Client: The target is tubulin-specific chaperone A from Cantharellales, possibly just one domain of it. Where does the nanobody sit?

Consultant: On a helical surface that mixes charged and hydrophobic side chains. Every structure and outcome here is computed, and none is measured.

Client: The target sequence is: MSQHDIDNVRRQMKIKTGSVKRLWKEHNLYRQEALQLKVKHDKLVADGADEYDIKNAKKIWDEGEKMISDSENRLAKAIIELRELVVR

The starting nanobody, numbered sequentially rather than by an antibody scheme, is: QVQLQESGGGLVQAGGSLRVSCAASGRTDDIAVMAWFRQAPGKEREFLAAMGLADYTKYGDSVRGRFTISRDYAKNSVDLQLDGLRPEDTAVYYCAAKTGVLRFGIESEYSYWGQGTQVTVSS

A model of the two together, with the target as the first chain:
Amino acid sequence: MSQHDIDNVRRQMKIKTGSVKRLWKEHNLYRQEALQLKVKHDKLVADGADEYDIKNAKKIWDEGEKMISDSENRLAKAIIELRELVVR
Amino acid sequence: QVQLQESGGGLVQAGGSLRVSCAASGRTDDIAVMAWFRQAPGKEREFLAAMGLADYTKYGDSVRGRFTISRDYAKNSVDLQLDGLRPEDTAVYYCAAKTGVLRFGIESEYSYWGQGTQVTVSS
């Protein structure tokens, strides 16, 4: 393995590590915001709030849950790509 | 305290292209989403595109396929490439930023706004 090849692998590892760190932060933010939305929804139910308000809160919470799943999938892919560089 | 500054606006012929850029400065650590909106005279402000921390993107329906949002890590900017421009694309283009990661297309969710850059498309 040439020095040029070693330097290229190091550069790619730095780039992909940065991507994993940003995805991890984004995923955690989705989880935190989705938890807040769940708490709001559950409080509306417990307080016997209007059905329209409960349904709207549920819709917003469901969107948050979808973004958790989406970011988790993107993070898993980024981790796999980084591991493939290490195995090489 | 986050400051947003747009650049790259101007006059262009119909069918042409422009690239507008948004640089963020100040305390940017908490910014999770940057987005582009536009406002034509006499119209409401319209969502165009947004970019999250890990290059997640969302586009408004009216501009899907013609406009491309991207991040320039070297300049620490979020850019919008405007292709296939038409006279009806004439507007002030605004950069916006928010700390939350949900509801990308909702204007009221954005706490920080630039002053806007004029894009004028001549026939």

What holds them together?

Consultant: In CDR3, Val101 and Leu102 cover the target's Leu29, Tyr30, Glu33, Gly64 and Met67. In CDR2, Leu53, Ala54 and Tyr56 meet its Arg22, Leu23, Lys25, Glu26, Met67 and Arg74. CDR1's Asp29 hydrogen-bonds to the target's Lys25, and framework Tyr73 to its Arg22.

Client: Taking each variant against the running best, does binding rise after Thr99→Glu?

Consultant: No, it is predicted to stay flat. Either side chain at this CDR3 position only grazes the target's Glu33, so the start remains the running best.

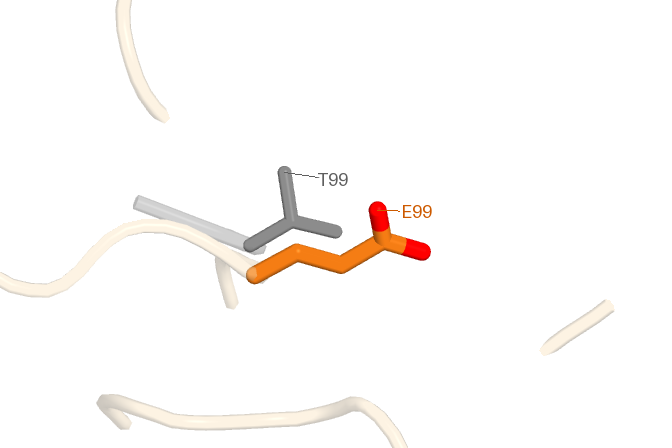
Thr99→Glu, with the old side chain gray and the new one orange; target residues, blue in close-ups, are too distant to appear. Here and below, any dashes link polar atoms that lie close in one sampled model; the text follows the consensus of the predictions, so the two can differ.

Client: Is binding preserved in the Tyr56→Ile variant?

Consultant: No, predicted binding is reduced. Tyrosine lies against the target's Met67 and Arg74, while the variant has no reliable placement. A shorter, branched side chain may not reach them.

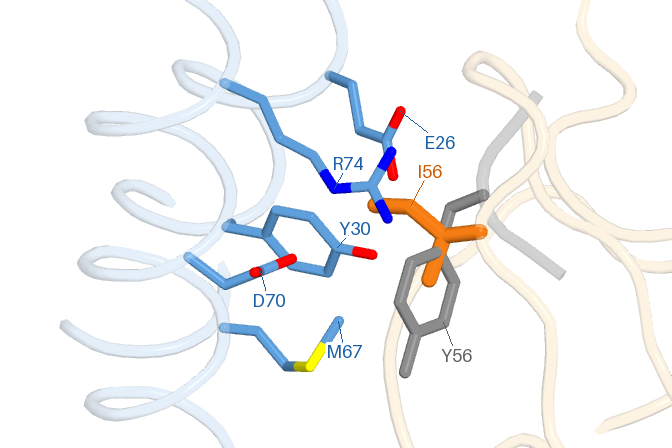
Tyr56→Ile beside the target's Met67 and Arg74.

Client: Briefly, Ala54→Leu and binding?

Consultant: It is expected to impair it. Alanine nestles against the target's Arg22 and Leu23, its backbone hydrogen-bonded to Glu26. With leucine the pose is uncertain, perhaps for lack of room.

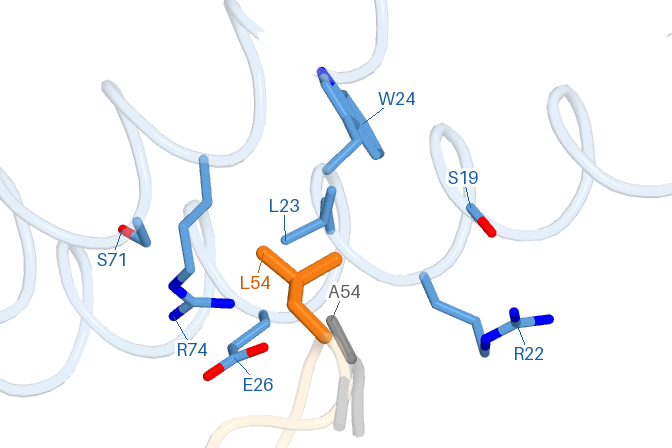
Ala54→Leu laid onto the earlier pose, near the target's Arg22, Leu23 and Glu26.

Client: Does binding rise after Leu53→Phe?

Consultant: No, it is predicted to fall. Leucine rests along the target's Lys25 and Glu26. A rigid ring may fit there less well, though no dependable pose shows how.

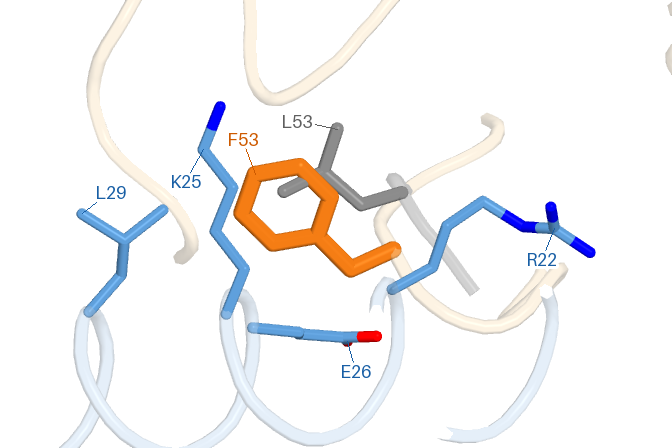
Leu53→Phe laid onto the earlier pose, near the target's Lys25 and Glu26.

Client: Is binding preserved with Thr99→Gln?

Consultant: Yes, essentially, in the predictions. A faint contact with the target's Glu33 gives way to an equally faint one with Leu29, and the change is not kept.

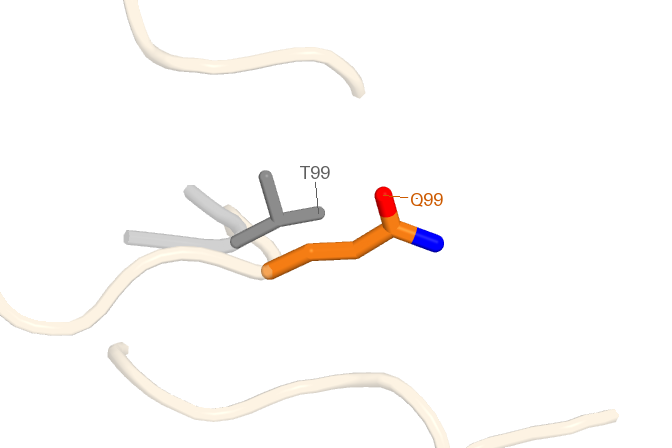
Thr99→Gln, with no target residue close enough to draw.

Client: What about Gly100→Glu?

Consultant: No clear effect is predicted. Glutamate presses against the target's Glu33, which glycine only brushes. The binder also gains an Asp55 salt bridge to Arg74 and a Leu102 contact with Glu63. Placing acid beside acid may cancel those gains, and glycine stays.

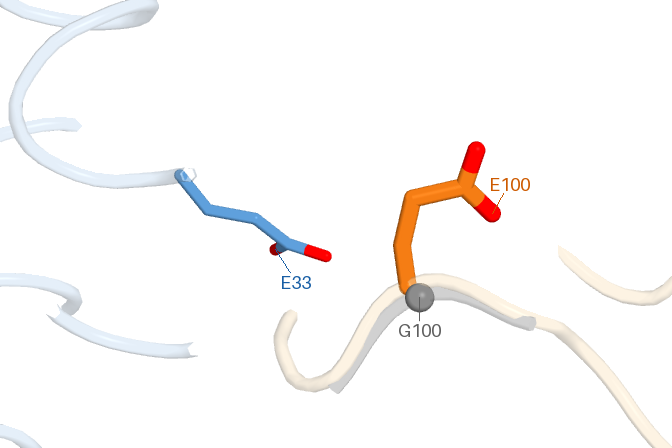
Gly100→Glu beside the target's Glu33.

Client: Does binding rise after Val101→Asn?

Consultant: No, computed binding falls. Valine sits among the target's Leu29, Tyr30 and Glu33, with a backbone hydrogen bond to Glu33. The variant has no trustworthy pose; a polar amide probably suits this largely hydrophobic patch poorly.

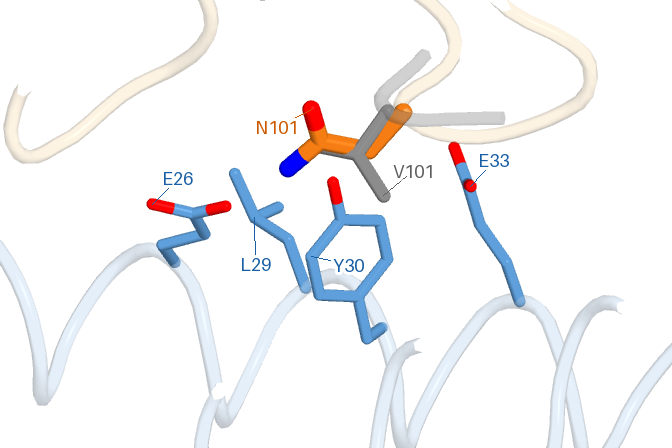
Val101→Asn near the target's Leu29, Tyr30 and Glu33.

Client: Is binding preserved with Ala54→Lys?

Consultant: No, it is predicted to weaken. Alanine's snug fit against the target's Arg22 and Leu23 again gives way to an uncertain pose. Size is a plausible cause, and nearby target arginines may also repel lysine.

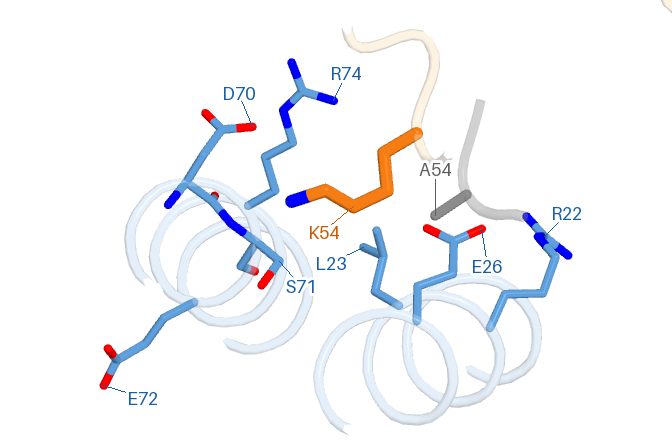
Ala54→Lys near the target's Arg22, Leu23, Glu26 and Arg74.

Client: And Gly100→Thr?

Consultant: It improves predicted binding and becomes the running best. Threonine turns glycine's glancing touch on the target's Glu33 into close contact. Unlike glutamate it adds no negative charge, which may explain the difference.

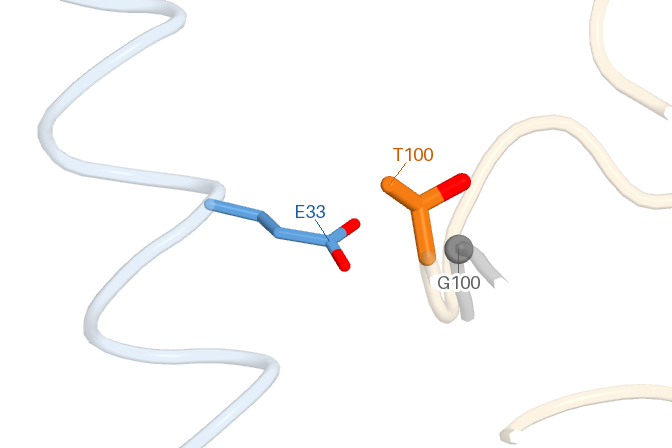
Gly100→Thr beside the target's Glu33.

Client: Does binding rise after Tyr56→Arg?

Consultant: Yes, the predicted rise is large, and the change is kept. In the running best, tyrosine contacts just the target's Met67. Arginine retains that, forms salt bridges with Glu26 and Asp70, and hydrogen-bonds to Tyr30. Its long stem and charged tip suit a hydrophobic spot flanked by acids. That apparently outweighs the target's Arg74 being close and the binder's Ala54 losing its backbone bond to Glu26.

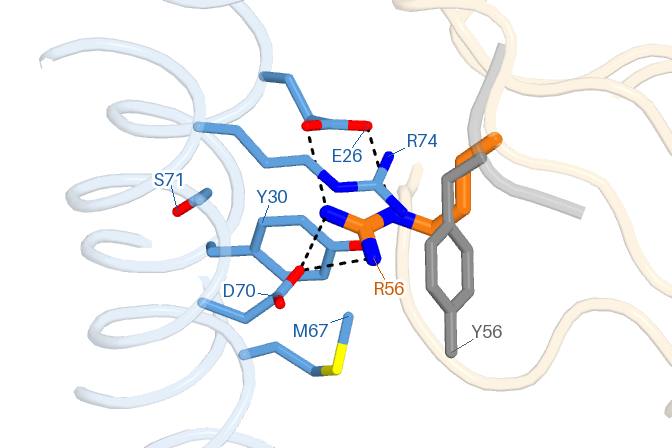
Tyr56→Arg among the target's Glu26, Tyr30, Met67, Asp70 and Arg74.

Client: Is binding preserved with Glu109→Gly?

Consultant: No, modelled binding is reduced. Neither residue at this CDR3 position steadily touches the target, yet the binder's Leu102 shifts from Met67 toward Glu33, Ala34 and Leu37. The effect seems indirect, perhaps through a looser loop.

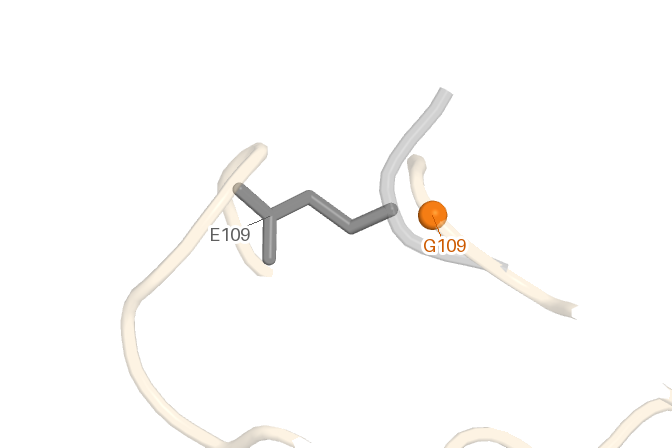
Glu109→Gly, with no target residue close enough to draw.

Client: Briefly, Arg56→Glu + Leu102→His?

Consultant: The pair is predicted to impair binding. Glutamate gives up arginine's contacts and sets a negative charge near the target's Glu26. Histidine keeps the backbone bond to Glu33 and adds side-chain hydrogen bonding there, but loses leucine's contact with Tyr30, Gly64 and Met67. Either change could be responsible.

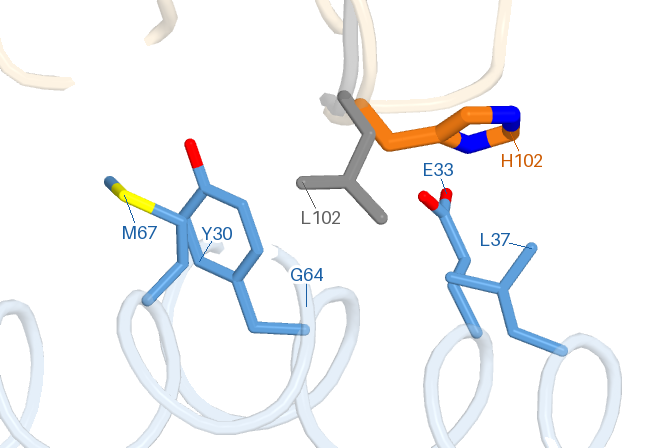
Leu102→His near the target's Tyr30, Glu33, Gly64 and Met67.

Client: Does binding rise after Ala32→Pro + Leu102→Phe?

Consultant: Yes, it is predicted to rise, and both changes carry forward. In CDR1, proline settles against the target's Leu29, which alanine only skims. Phenylalanine leaves Tyr30 but keeps Gly64, Met67 and the backbone bond to Glu33, while its broad ring reaches Leu37, Ile60 and Glu63. The binder's Val101 gains a backbone bond to Tyr30, and its Arg103 a salt bridge to Glu63. The credit cannot be divided between the changes.

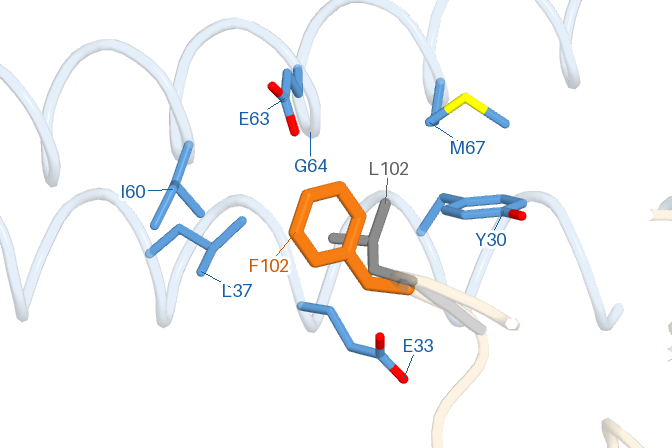
Leu102→Phe among the target's Leu37, Ile60, Glu63, Gly64 and Met67.

Client: Is binding preserved with Arg103→Leu?

Consultant: No, it is expected to drop. Leucine loses the salt bridge to the target's Glu63 and finds no lasting contact. The binder's Phe102 slips from Ile60 and Glu63 toward Tyr30 and Glu33, and Val101 loses its bond to Tyr30. Arginine may anchor the loop.

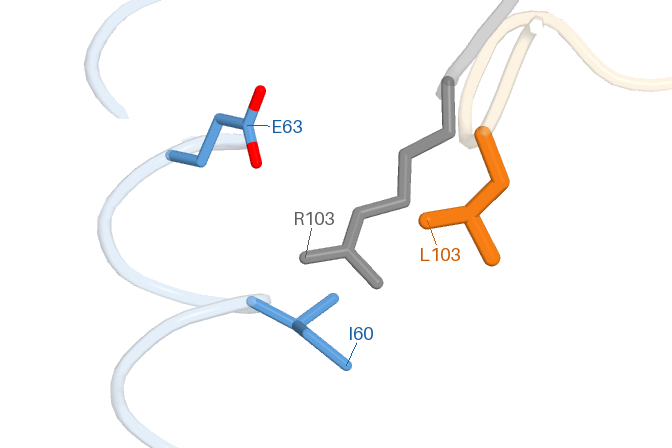
Arg103→Leu near the target's Ile60 and Glu63.

Client: And Thr99→Glu, on the present running best?

Consultant: Here it improves predicted binding and is kept. Glutamate only brushes the target's Leu29 and Glu33, so its own contacts don't explain the gain. In CDR1, Asp29 trades its backbone bond to the target's Lys25 for a salt bridge, Asp30 meets Arg22, and Arg27 approaches the like-charged Lys25. A change's value can depend on the surrounding design.

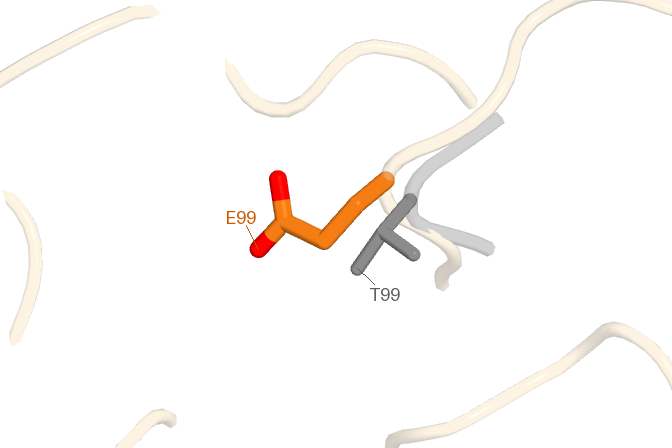
Thr99→Glu, with no target residue close enough to draw.

Client: Does binding rise after Ala54→Tyr?

Consultant: No, it is predicted to fall sharply. Alanine now touches the target's Leu23 and bonds through its backbone to Arg74. Tyrosine keeps Leu23 and reaches Ser19 but loses that bond. Farther off, the binder's Phe102 leaves Ile60 and Glu63, and Val101 loses its bond to Tyr30. Bulk here seems to unseat the wider interface.

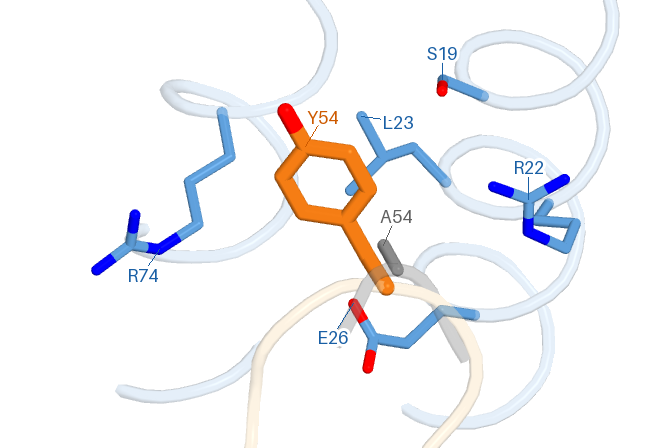
Ala54→Tyr near the target's Ser19, Leu23 and Arg74.

Client: Is binding preserved with Arg27→Ser?

Consultant: No, predicted binding is reduced, even though serine makes no steady contact and removes a like charge near the target's Lys25. The salt bridge to Lys25 passes from the binder's Asp29 to Asp30, their backbone bonding swaps the other way, and Asp30 leaves Arg22, which Tyr73 now hydrogen-bonds. These exchanges give no clear reason for the loss.

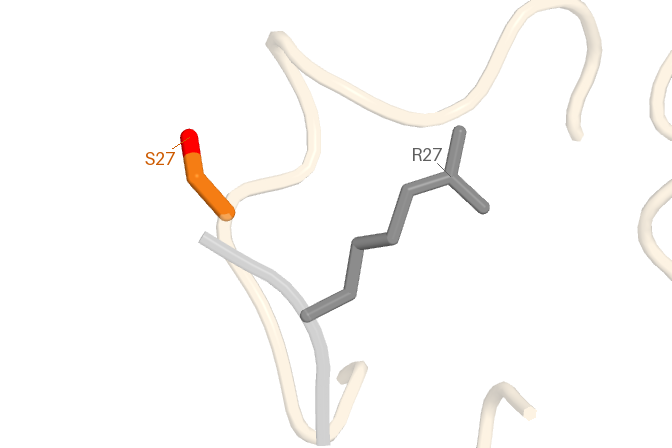
Arg27→Ser, with the old binder laid onto the new pose and no target residue close enough to draw.

Client: Briefly, Pro32→Ser + Thr57→Ala?

Consultant: No real effect is predicted, so neither is kept. Serine touches the target's Leu29 more lightly than proline, and CDR2 position 57 has no steady contact either way. The binder's Asp29 returns to a backbone bond with Lys25, Asp30 leaves Arg22, and Arg103 gains Ile60. Proline appears dispensable, at least in this pairing.

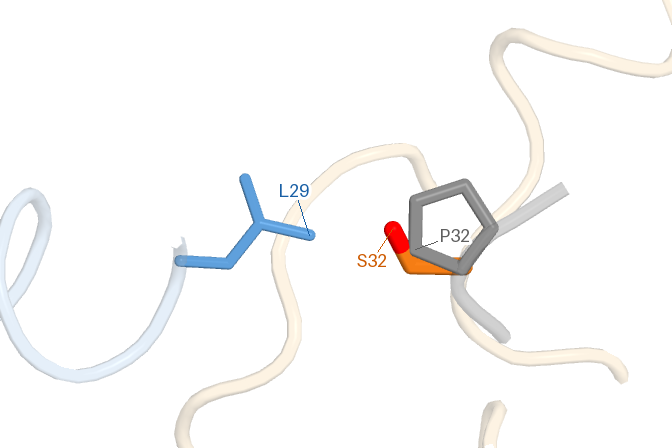
Pro32→Ser beside the target's Leu29.

Client: Does binding rise after Arg103→Lys?

Consultant: No, computed binding falls. Despite its positive charge, lysine does not hold the target's Glu63. Again the binder's Phe102 leaves Ile60 and Glu63, and Val101 loses its bond to Tyr30. Arginine's longer reach and broader hydrogen-bonding tip probably matter.

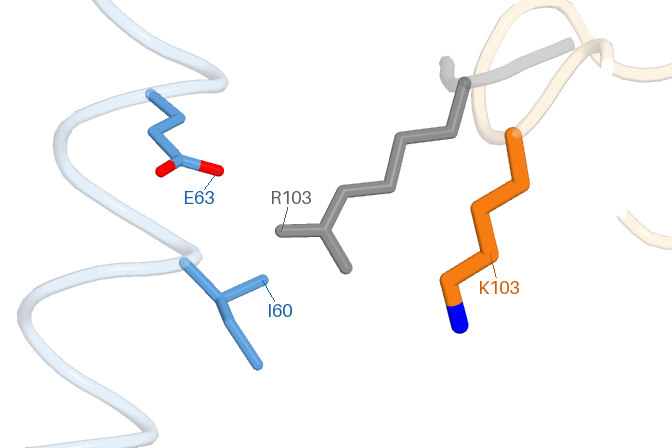
Arg103→Lys near the target's Ile60 and Glu63.

Client: Which design comes out best overall?

Consultant: The one carrying Ala32→Pro + Tyr56→Arg + Thr99→Glu + Gly100→Thr + Leu102→Phe. It is predicted to bind far better than the start, with a confidently modelled interface.

Its sequence is: QVQLQESGGGLVQAGGSLRVSCAASGRTDDIPVMAWFRQAPGKEREFLAAMGLADRTKYGDSVRGRFTISRDYAKNSVDLQLDGLRPEDTAVYYCAAKETVFRFGIESEYSYWGQGTQVTVSS

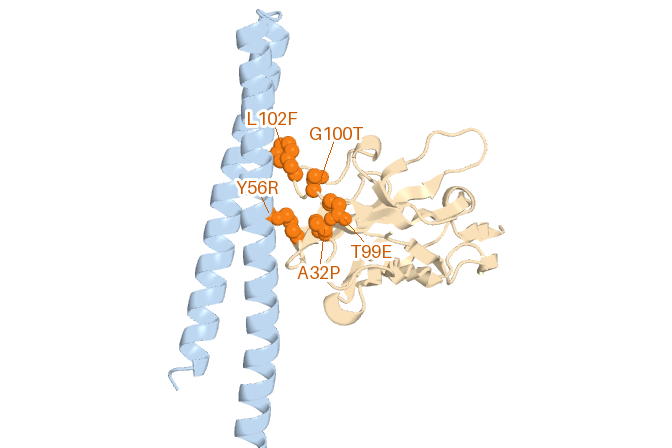
The final complex, with the target pale blue, the binder pale orange and the side chains that differ from the start as orange spheres.

Client: So what does this target want from a binder?

Consultant: The predictions favor arginine at binder position 56, lying along the target's Met67 and pairing with Glu26 and Asp70. In CDR3 they favor neutral Thr100 against Glu33, hydrophobic Val101 against Leu29 and Tyr30, and Arg103 paired with Glu63. Phe102 fills the surface between Leu37, Ile60 and Met67, though its gain comes jointly with Pro32. CDR1's aspartates complement the target's Arg22 and Lys25, and Glu99 helps only in the later design.

They favor keeping Leu53 and a small residue at 54. They count against bulk at 54, isoleucine at 56, asparagine at 101, and leucine or even lysine at 103. Arg27 and Glu109 are also best retained, although neither grips the target directly.